Reading an antibody interface on a MazEF toxin

A tyrosine on one of the target's strands meets neighboring phenylalanine and leucine side chains from the antibody, with charged residues close by. The target is the mRNA-degrading endonuclease that serves as the toxin of a Pseudonocardia MazEF toxin-antitoxin module, and the binder is an antibody Fv. All structures and outcomes here are model predictions, untested by experiment.

Target sequence: MSEIRRGDIRRYEPVLARPGQSLYRVVVSPDAFNQSASPIVLGLHVVDHDPGGLLAVQTGSGGWALIPSIEGVHKRRLGEIVGRLTAEEREAVDRALKAVLDLD

Starting antibody: VH: QVQLVQSGAEVKKPGASVKVSCRASGYTFTDYIIHWVRQAPGQGLEWMGWSNPDDGKTNYTQKFQGRVTLTTDTSINTAYMELSRLRPDDTAVYYCARIPPSDFLLPRLDPWGQGTLVTVSS VL: QSVLTQPPSASGSPGQSVTISCTGTSNNDLGLYVVSWYQHHPGKAPKLMIYENRRRPSGVPDRFSGSKSGNTASLTVSGLQAEDEADYYCNSRASGYKVVFGGGTKLTVL

The two are predicted to dock like this:
């Protein structure tokens, strides 16, 4: 298993499969956190449909990162890397997260 | 018994257009993205683009931008590839193939259509 | 348009193992994307043999295996059989929702 890094888009392996569930997550937590002893990273769902509006960032690897879907993701549920955000896409995700969470 | 069945071989003159059909059966057509790939004689596989029957969105390789149009007709579960301003080097076998949206980040084309030979000659 | 790098040919005798490589370019770093492999017999449709670097679809014999390390993916065919003689293509994603194939490897069974 490759080391989990910020901006990774990885396959998500759920405990229980649900219809319409996203099977991909983009890691948004910093690498110091990702590579710590914590069993969890912070991720966003990646979906195959444009949800419209300002709540998603399109990724060049495929799909849309859903900004409000930020959650703790257990490292054990993350599989192979399937893509990675570009630097520009990471900046867009960062700006969108700051806006949604009302941060400076 | 998931199948993609393509239209028959075509012979065209330079400057013409061709429209290849790809009829799907054995699955829910709108659940899968359709990719188009061609193989010219003596060449490898070349990706052309994809279309999503669910929302009508498309993506094309830069090489075919402006000459290719990918469409779908969900009433008859059929995808189409139209290539305009044909040149002799467009002579190739053209394939359709599908990929489920839930696996959209995986390059997992399965199944493929049988292929359609398009010959462009004066 | 970018093409992943494969050797143009490979060969082996029945019962042997053959490994076909696939190397990314500057625009298609395989360390960032998963790889699939297709078998193509002339006159037939291509067939998916490996996806997500090493997974086999149902119905593909376990003598086909895949791996990836850094910017290089590999397809290994063990227990080589006459029916394995075909062209083999690697395939990956590229930025902008695009897809790229390798140049193809003709596998000959001696």
């Amino acid at each position: 298993m490759s080391e989990i890094r910020r901006g990774d888009i990885r396959r998500y392996e759920p405990v229980l499969a649900r219809p319409g569930q996203s099977l991909y997550r983009v890691v948004v937590s910093p690498d110091a956190f990702n590579q710590s002893a914590s069993p969890i990273v912070l991720g966003l769902h990646v979906v195959d449909h444009d949800p419209g509006g300002l709540l998603a960032v399109q990724t060049g690897s495929g799909g849309w990162a859903l900004i409000p879907s930020i959650e703790g993701v257990h490292k054990r549920r993350l599989g192979e890397i399937v893509g990675r955000l570009t630097a520009e896409e990471r900046e867009a995700v960062d700006r969108a997260l700051k806006a949604v969470l009302d941060l400076d | 018994q998931v199948q993609l069945v393509q239209s028959g071989a075509e012979v065209k003159k330079p400057g013409a257009s061709v429209k290849v059909s790809c009829r799907a059966s054995g699955y829910t057509f709108t659940d899968y993205i359709i990719h188009w790939v061609r193989q010219a004689p003596g060449q490898g596989l070349e990706w052309m683009g994809w279309s999503n029957p669910d929302d009508g969105k498309t993506n094309y390789t830069q090489k075919f931008q402006g000459r290719v149009t990918l469409t779908t007709d969900t009433s008859i579960n059929t995808a189409y590839m139209e290539l305009s301003r044909l040149r002799p080097d467009d002579t190739a076998v053209y394939y359709c193939a599908r990929i489920p949206p839930s696996d959209f980040l995986l390059p997992r084309l399965d199944p493929w259509g049988q292929g359609t030979l398009v010959t462009v000659s004066s | 348009q970018s093409v992943l790098t494969q050797p143009p040919s490979a060969s082996g005798s029945p019962g042997q193992s053959v490994t076909i490589s696939c190397t990314g370019t500057s625009n298609n770093d395989l360390g960032l994307y998963v790889v699939s492999w297709y078998q193509h017999h002339p006159g037939k449709a291509p067939k998916l043999m490996i996806y997500e670097n090493r997974r086999r679809p149902s119905g593909v014999p376990d003598r086909f295996s895949g791996s990836k390390s850094g910017n290089t993916a590999s397809l290994t065919v063990s227990g080589l059989q006459a029916e394995d003689e075909a062209d083999y293509y690697c395939n990956s994603r590229a930025s902008g929702y695009k897809v790229v194939f390798g140049g193809g490897t003709k596998l000959t069974v001696l």

Numbering runs sequentially along each chain, without an antibody numbering scheme. At the start, heavy-chain CDR-H3 covers target Tyr24 and reaches Arg11 and Asp48, while the light-chain loops meet target Glu13, Gln58 to Gly63, and Glu80 to Arg84. Each variant is made from the reference, the best design so far, and compared with it.

1. What does heavy-chain P101R, in CDR-H3, do? It is predicted to strengthen binding greatly. Proline only grazes target Asp48, whereas the long, positive arginine forms a salt bridge with it, a likely source of the gain. Among other shifts, heavy-chain Ser102 gains a backbone hydrogen bond to target Tyr24, and heavy-chain Asp103 loses its salt bridge to target Arg11. This variant becomes the reference.

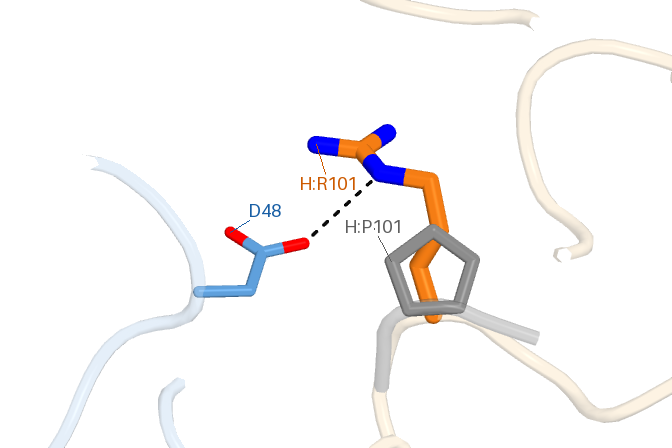
Heavy-chain P101R beside target Asp48, with the old side chain gray, the new one orange and target residues blue. Each close-up shows one of several predicted models, with close polar atoms joined by dashes; a bond that most other predictions lack is treated as absent in the text.

2. How does heavy-chain D103W fare, two residues along? It ranks far worse. Asp103 lies lightly against target Arg11, Leu23 and Tyr24, and with tryptophan there the complex cannot be modelled reliably. The large ring may be hard to accommodate in this version of the loop, but no contacts are available to confirm that. The reference stays.

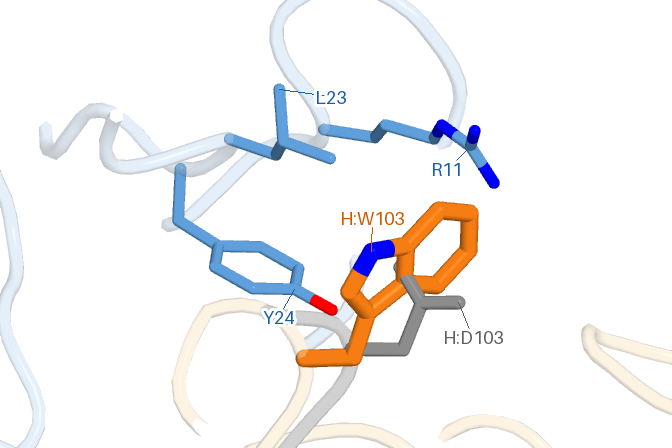
Heavy-chain D103W with target Arg11, Leu23 and Tyr24.

3. And heavy-chain L106Y, further along CDR-H3? This is a much poorer predicted binder, and it is set aside. Leu106 skims target Arg11, Tyr24 and Val82, while the tyrosine variant has no dependable placement. Perhaps the space is too tight for a rigid aromatic ring.

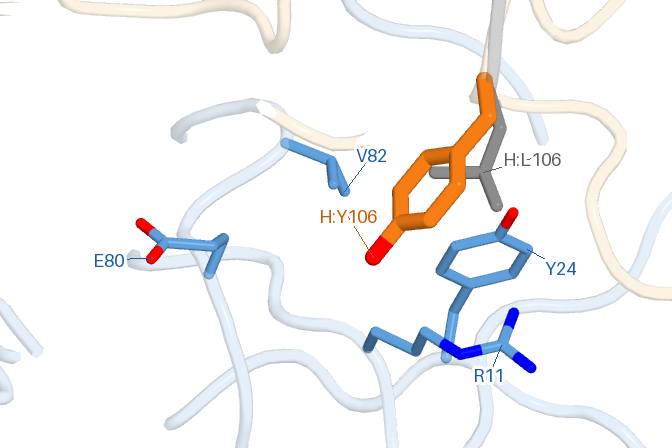
Heavy-chain L106Y with target Arg11, Tyr24, Glu80 and Val82.

4. What follows from heavy-chain F104V? The mutation is expected to reduce affinity sharply and is dropped. Phe104 nestles against target Tyr24, Val46, Val47, Asp48 and Gly63. Valine is also hydrophobic but probably too short to span that surface, and the variant's binding arrangement is uncertain.

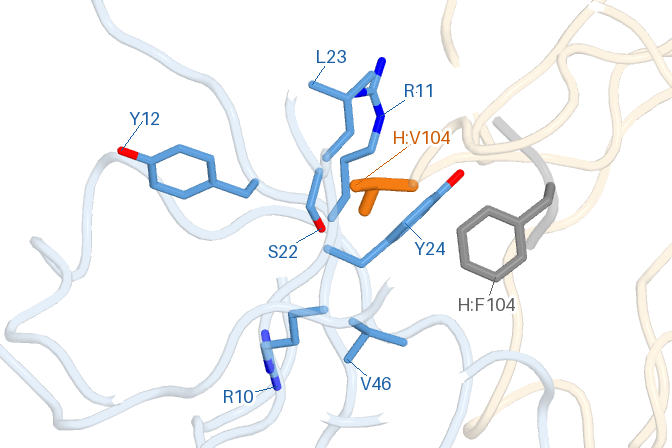
Heavy-chain F104V laid onto the earlier design's pose, with target Arg10, Arg11, Tyr12, Ser22, Leu23, Tyr24 and Val46.

5. What about light-chain G31D/R55W, in CDR-L1 and CDR-L2? The pair ranks worse and is not kept. Position 31 brushes target Ile81 both before and after. Arg55 forms a salt bridge with target Glu13, despite lying near the similarly charged Arg11, whereas tryptophan finds no lasting partner. Light-chain Glu52 and Asn53 also let go of target Glu80. These losses could explain the result, though neither mutation can be blamed separately.

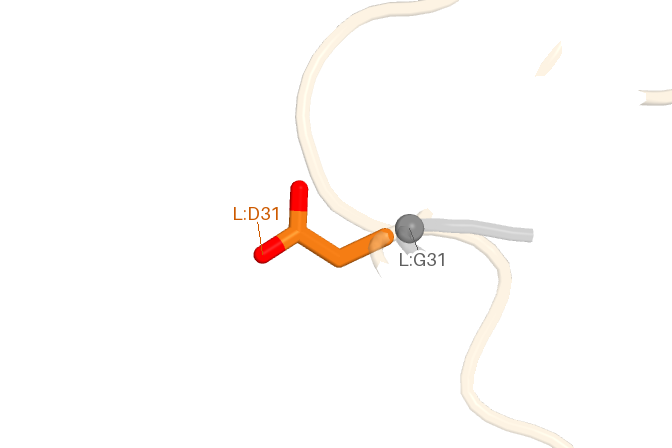
Light-chain G31D, with no target residue near enough to be drawn.

6. How does the target respond to light-chain N53D, in CDR-L2? The change is predicted to weaken binding severely, so asparagine stays. Its amide can donate a hydrogen bond, and it makes one with target Glu80. Aspartate has almost the same shape but would set a negative charge against another. That repulsion is an inference, since the variant cannot be positioned with confidence.

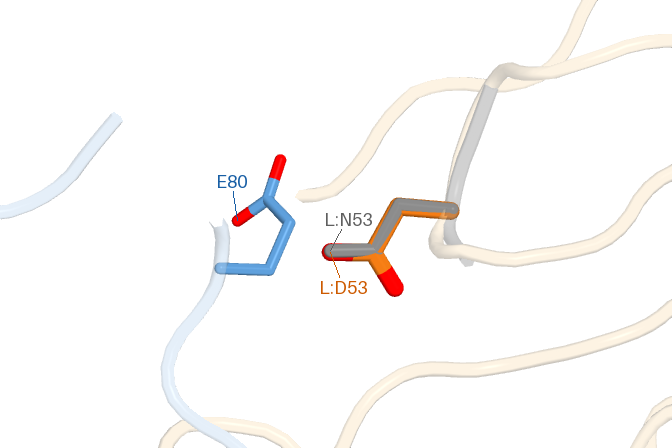
Light-chain N53D laid onto the earlier design's pose, with target Glu80.

7. Back in CDR-H3, what does heavy-chain L106V bring? It gives a better predicted binder and the new reference. Valine skims target Arg11, Tyr24 and Val82 just as leucine does, so its own contacts do not explain the gain. Elsewhere, heavy-chain Asp103 recovers its salt bridge to target Arg11, while hydrogen bonds from heavy-chain Ser102 to target Tyr24 and from light-chain Tyr97 to target Gly63 disappear. A smaller side chain may let the loop settle more comfortably, which would also fit the result with tyrosine.

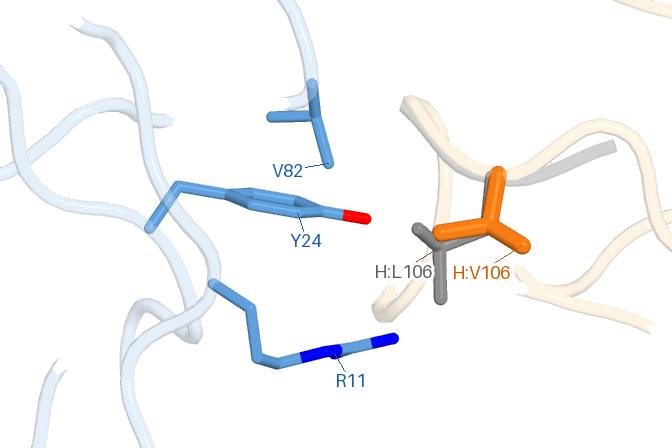
Heavy-chain L106V with target Arg11, Tyr24 and Val82.

8. What happens with heavy-chain R101H? The variant ranks worse, and arginine is retained. Histidine rests against target Asp48 and hydrogen bonds to it, but the salt bridge is gone. Heavy-chain Phe104 gains contact with target Val46 while losing a backbone hydrogen bond to Tyr24. Since histidine is mostly uncharged at neutral pH, the comparison suggests that Asp48 prefers a full positive charge.

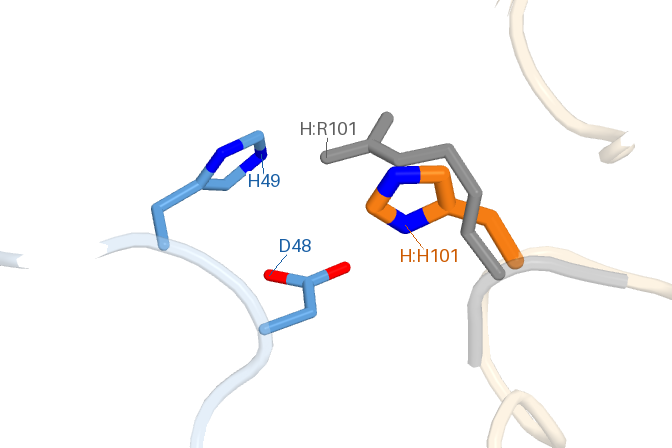
Heavy-chain R101H with target Asp48 and His49.

9. Where does heavy-chain D103W/R108L, both in CDR-H3, lead? Together the mutations are expected to enhance affinity, and both enter the reference. Trp103 gives up aspartate's salt bridge to target Arg11 and side-chain hydrogen bond to Tyr24. It keeps the backbone bond to Tyr24 and lays its broad ring against Arg11 and Leu23. Heavy-chain Phe104 also picks up target Val46, while position 108 has no persistent target contact as either residue.

D103W alone ranks far worse in variant 2, but it now has both Val106 and Leu108 for company. Either might help the loop accommodate the ring, and no variant separates their roles.

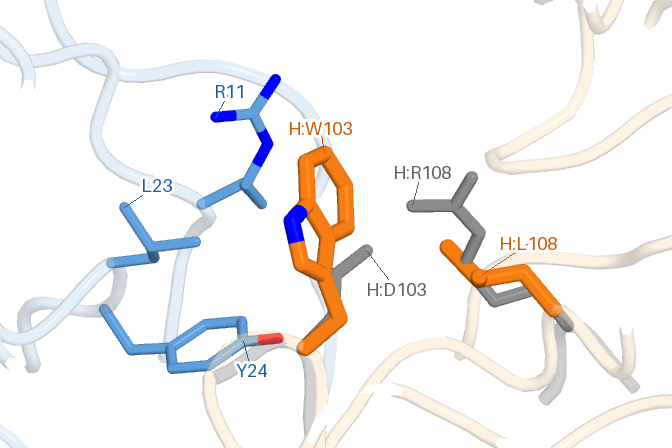
Heavy-chain D103W/R108L with target Arg11, Leu23 and Tyr24.

10. What is the effect of heavy-chain S102A? Predicted binding is essentially unchanged, and the reference stands. Serine and alanine both make only glancing contact with target Leu23 and Tyr24, so the hydroxyl seems to contribute little.

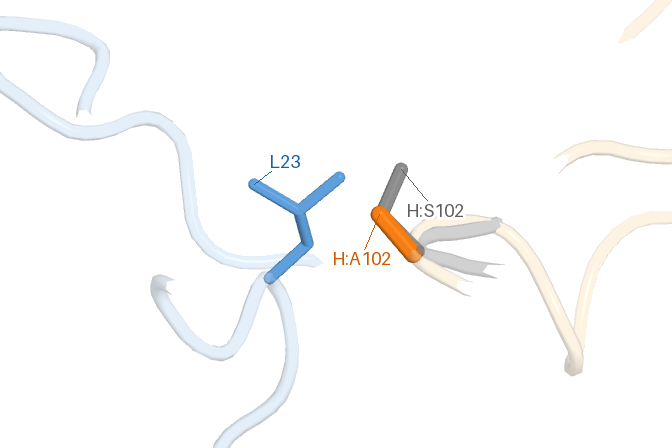
Heavy-chain S102A beside target Leu23.

11. And the combination heavy-chain S102A/light-chain R55K? It ranks about level with the reference and is not adopted. Alanine again grazes target Leu23 and Tyr24. Lysine preserves arginine's salt bridge to target Glu13 and its proximity to Arg11. Because S102A alone makes little difference, either positive side chain appears to serve at position 55.

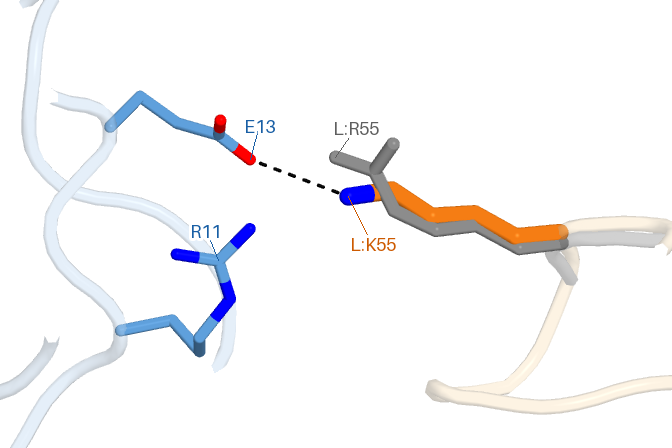
Light-chain R55K with target Arg11 and Glu13.

12. Turning to CDR-L3, what does light-chain Y97E do? It leaves expected affinity about where it is, and tyrosine remains. Glutamate loses the hydrogen bond to target Gln58 but, like tyrosine in this reference, lies against Gly62 and hydrogen bonds to the Gly63 backbone. The aromatic ring therefore seems dispensable here.

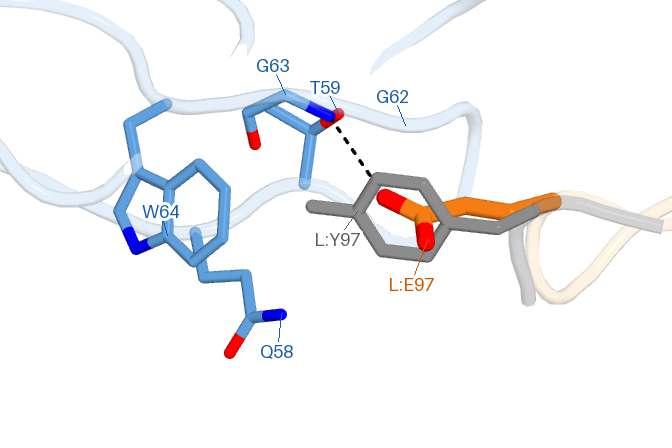
Light-chain Y97E with target Gln58, Thr59, Gly62, Gly63 and Trp64.

13. Next door, what comes of light-chain G96N? The variant is an equally good predicted binder, near enough, and does not replace the reference. Both residues form a backbone-to-backbone hydrogen bond with target Gly60. That bond needs no particular side chain, which may explain the indifference.

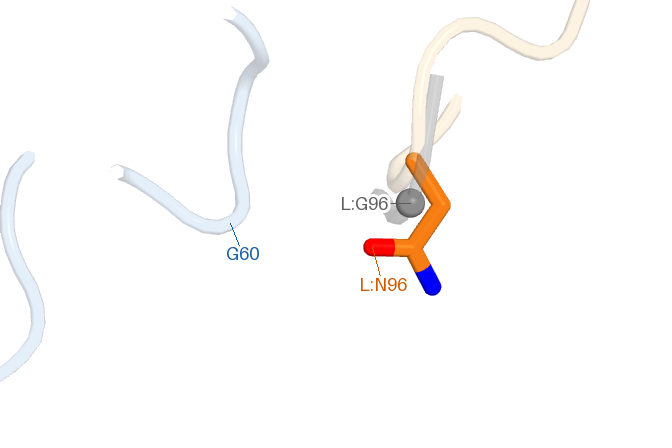
Light-chain G96N beside target Gly60.

14. What of light-chain V34I, in CDR-L1? It ranks far worse and is discarded. Isoleucine, just one carbon larger, sits against target Glu80 and Val82 as valine does, while light-chain Tyr97 loses its hydrogen bond to target Gln58. Variant 12 loses that bond without apparent cost, so the contacts do not account for so large a drop. A tight fit around valine is one possibility.

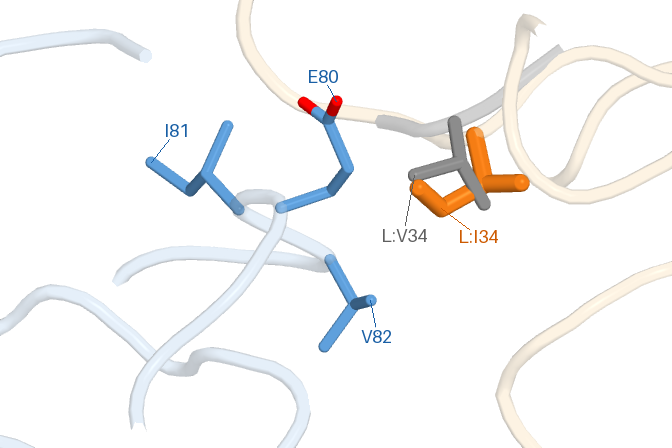
Light-chain V34I with target Glu80, Ile81 and Val82.

15. How does heavy-chain F104R compare? It is predicted to weaken binding greatly, and no trustworthy arrangement of the complex emerges. Phe104 makes a backbone hydrogen bond to target Tyr24 and fits against Tyr24, Val46, Val47, Asp48 and Gly63. Arginine might in principle pair with Asp48, but it puts a flexible, charged side chain on a largely nonpolar patch. Taken with F104V, this suggests a need for both bulk and hydrophobicity, and phenylalanine stays.

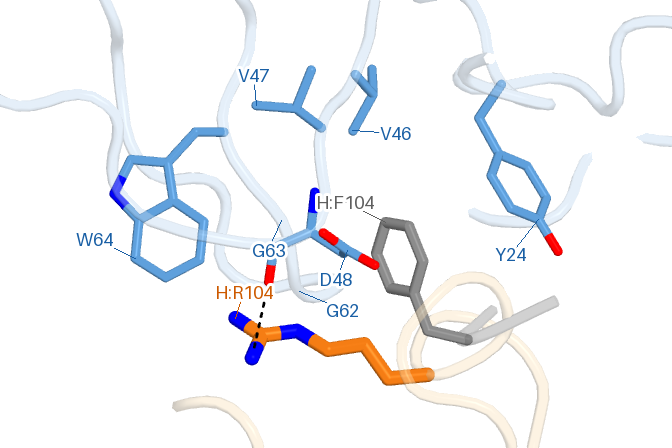
Heavy-chain F104R with target Tyr24, Val46, Val47, Asp48, Gly62, Gly63 and Trp64.

The best design overall is variant 9, carrying heavy-chain P101R/D103W/L106V/R108L and the original light chain. It ranks far better than the starting antibody, and its interface is modelled with confidence.

Final antibody: VH: QVQLVQSGAEVKKPGASVKVSCRASGYTFTDYIIHWVRQAPGQGLEWMGWSNPDDGKTNYTQKFQGRVTLTTDTSINTAYMELSRLRPDDTAVYYCARIPRSWFLVPLLDPWGQGTLVTVSS VL: QSVLTQPPSASGSPGQSVTISCTGTSNNDLGLYVVSWYQHHPGKAPKLMIYENRRRPSGVPDRFSGSKSGNTASLTVSGLQAEDEADYYCNSRASGYKVVFGGGTKLTVL

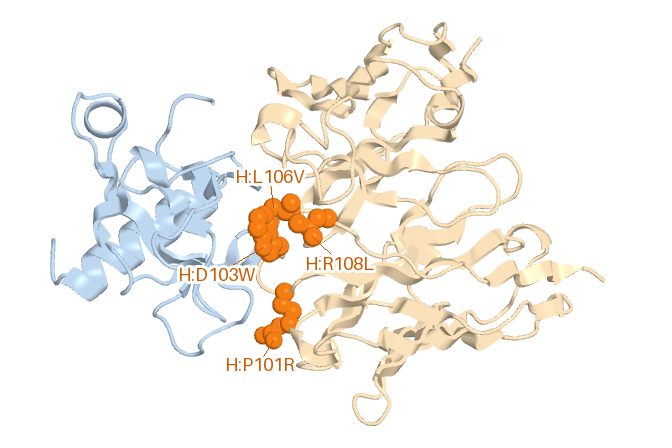
The whole final complex, with the target pale blue, the binder pale orange and side chains that differ from the start as orange spheres.

So what does this target want? The predictions favor a hydrophobic center around target Tyr24, supplied by heavy-chain Phe104 and Leu105, whose backbones also hydrogen bond to it. They favor a compact valine at heavy-chain 106, and accept Trp103 against target Arg11 and Leu23 when Val106 and Leu108 accompany it. Around that center they favor complementary partners for the target's acids: heavy-chain Arg101 for Asp48, arginine or lysine at light-chain 55 for Glu13, and the neutral amide of light-chain Asn53 for Glu80. Light-chain Glu52 pairs with target Arg11, and light-chain Leu32 bonds to the Gly83 backbone, although neither is varied here.

Heavy-chain 102 and light-chain 96 and 97 tolerate the substitutions tried. The predictions argue against a small or charged residue at heavy-chain 104, tyrosine at heavy-chain 106, an acid facing target Glu80 from light-chain 53, and even the step from valine to isoleucine at light-chain 34.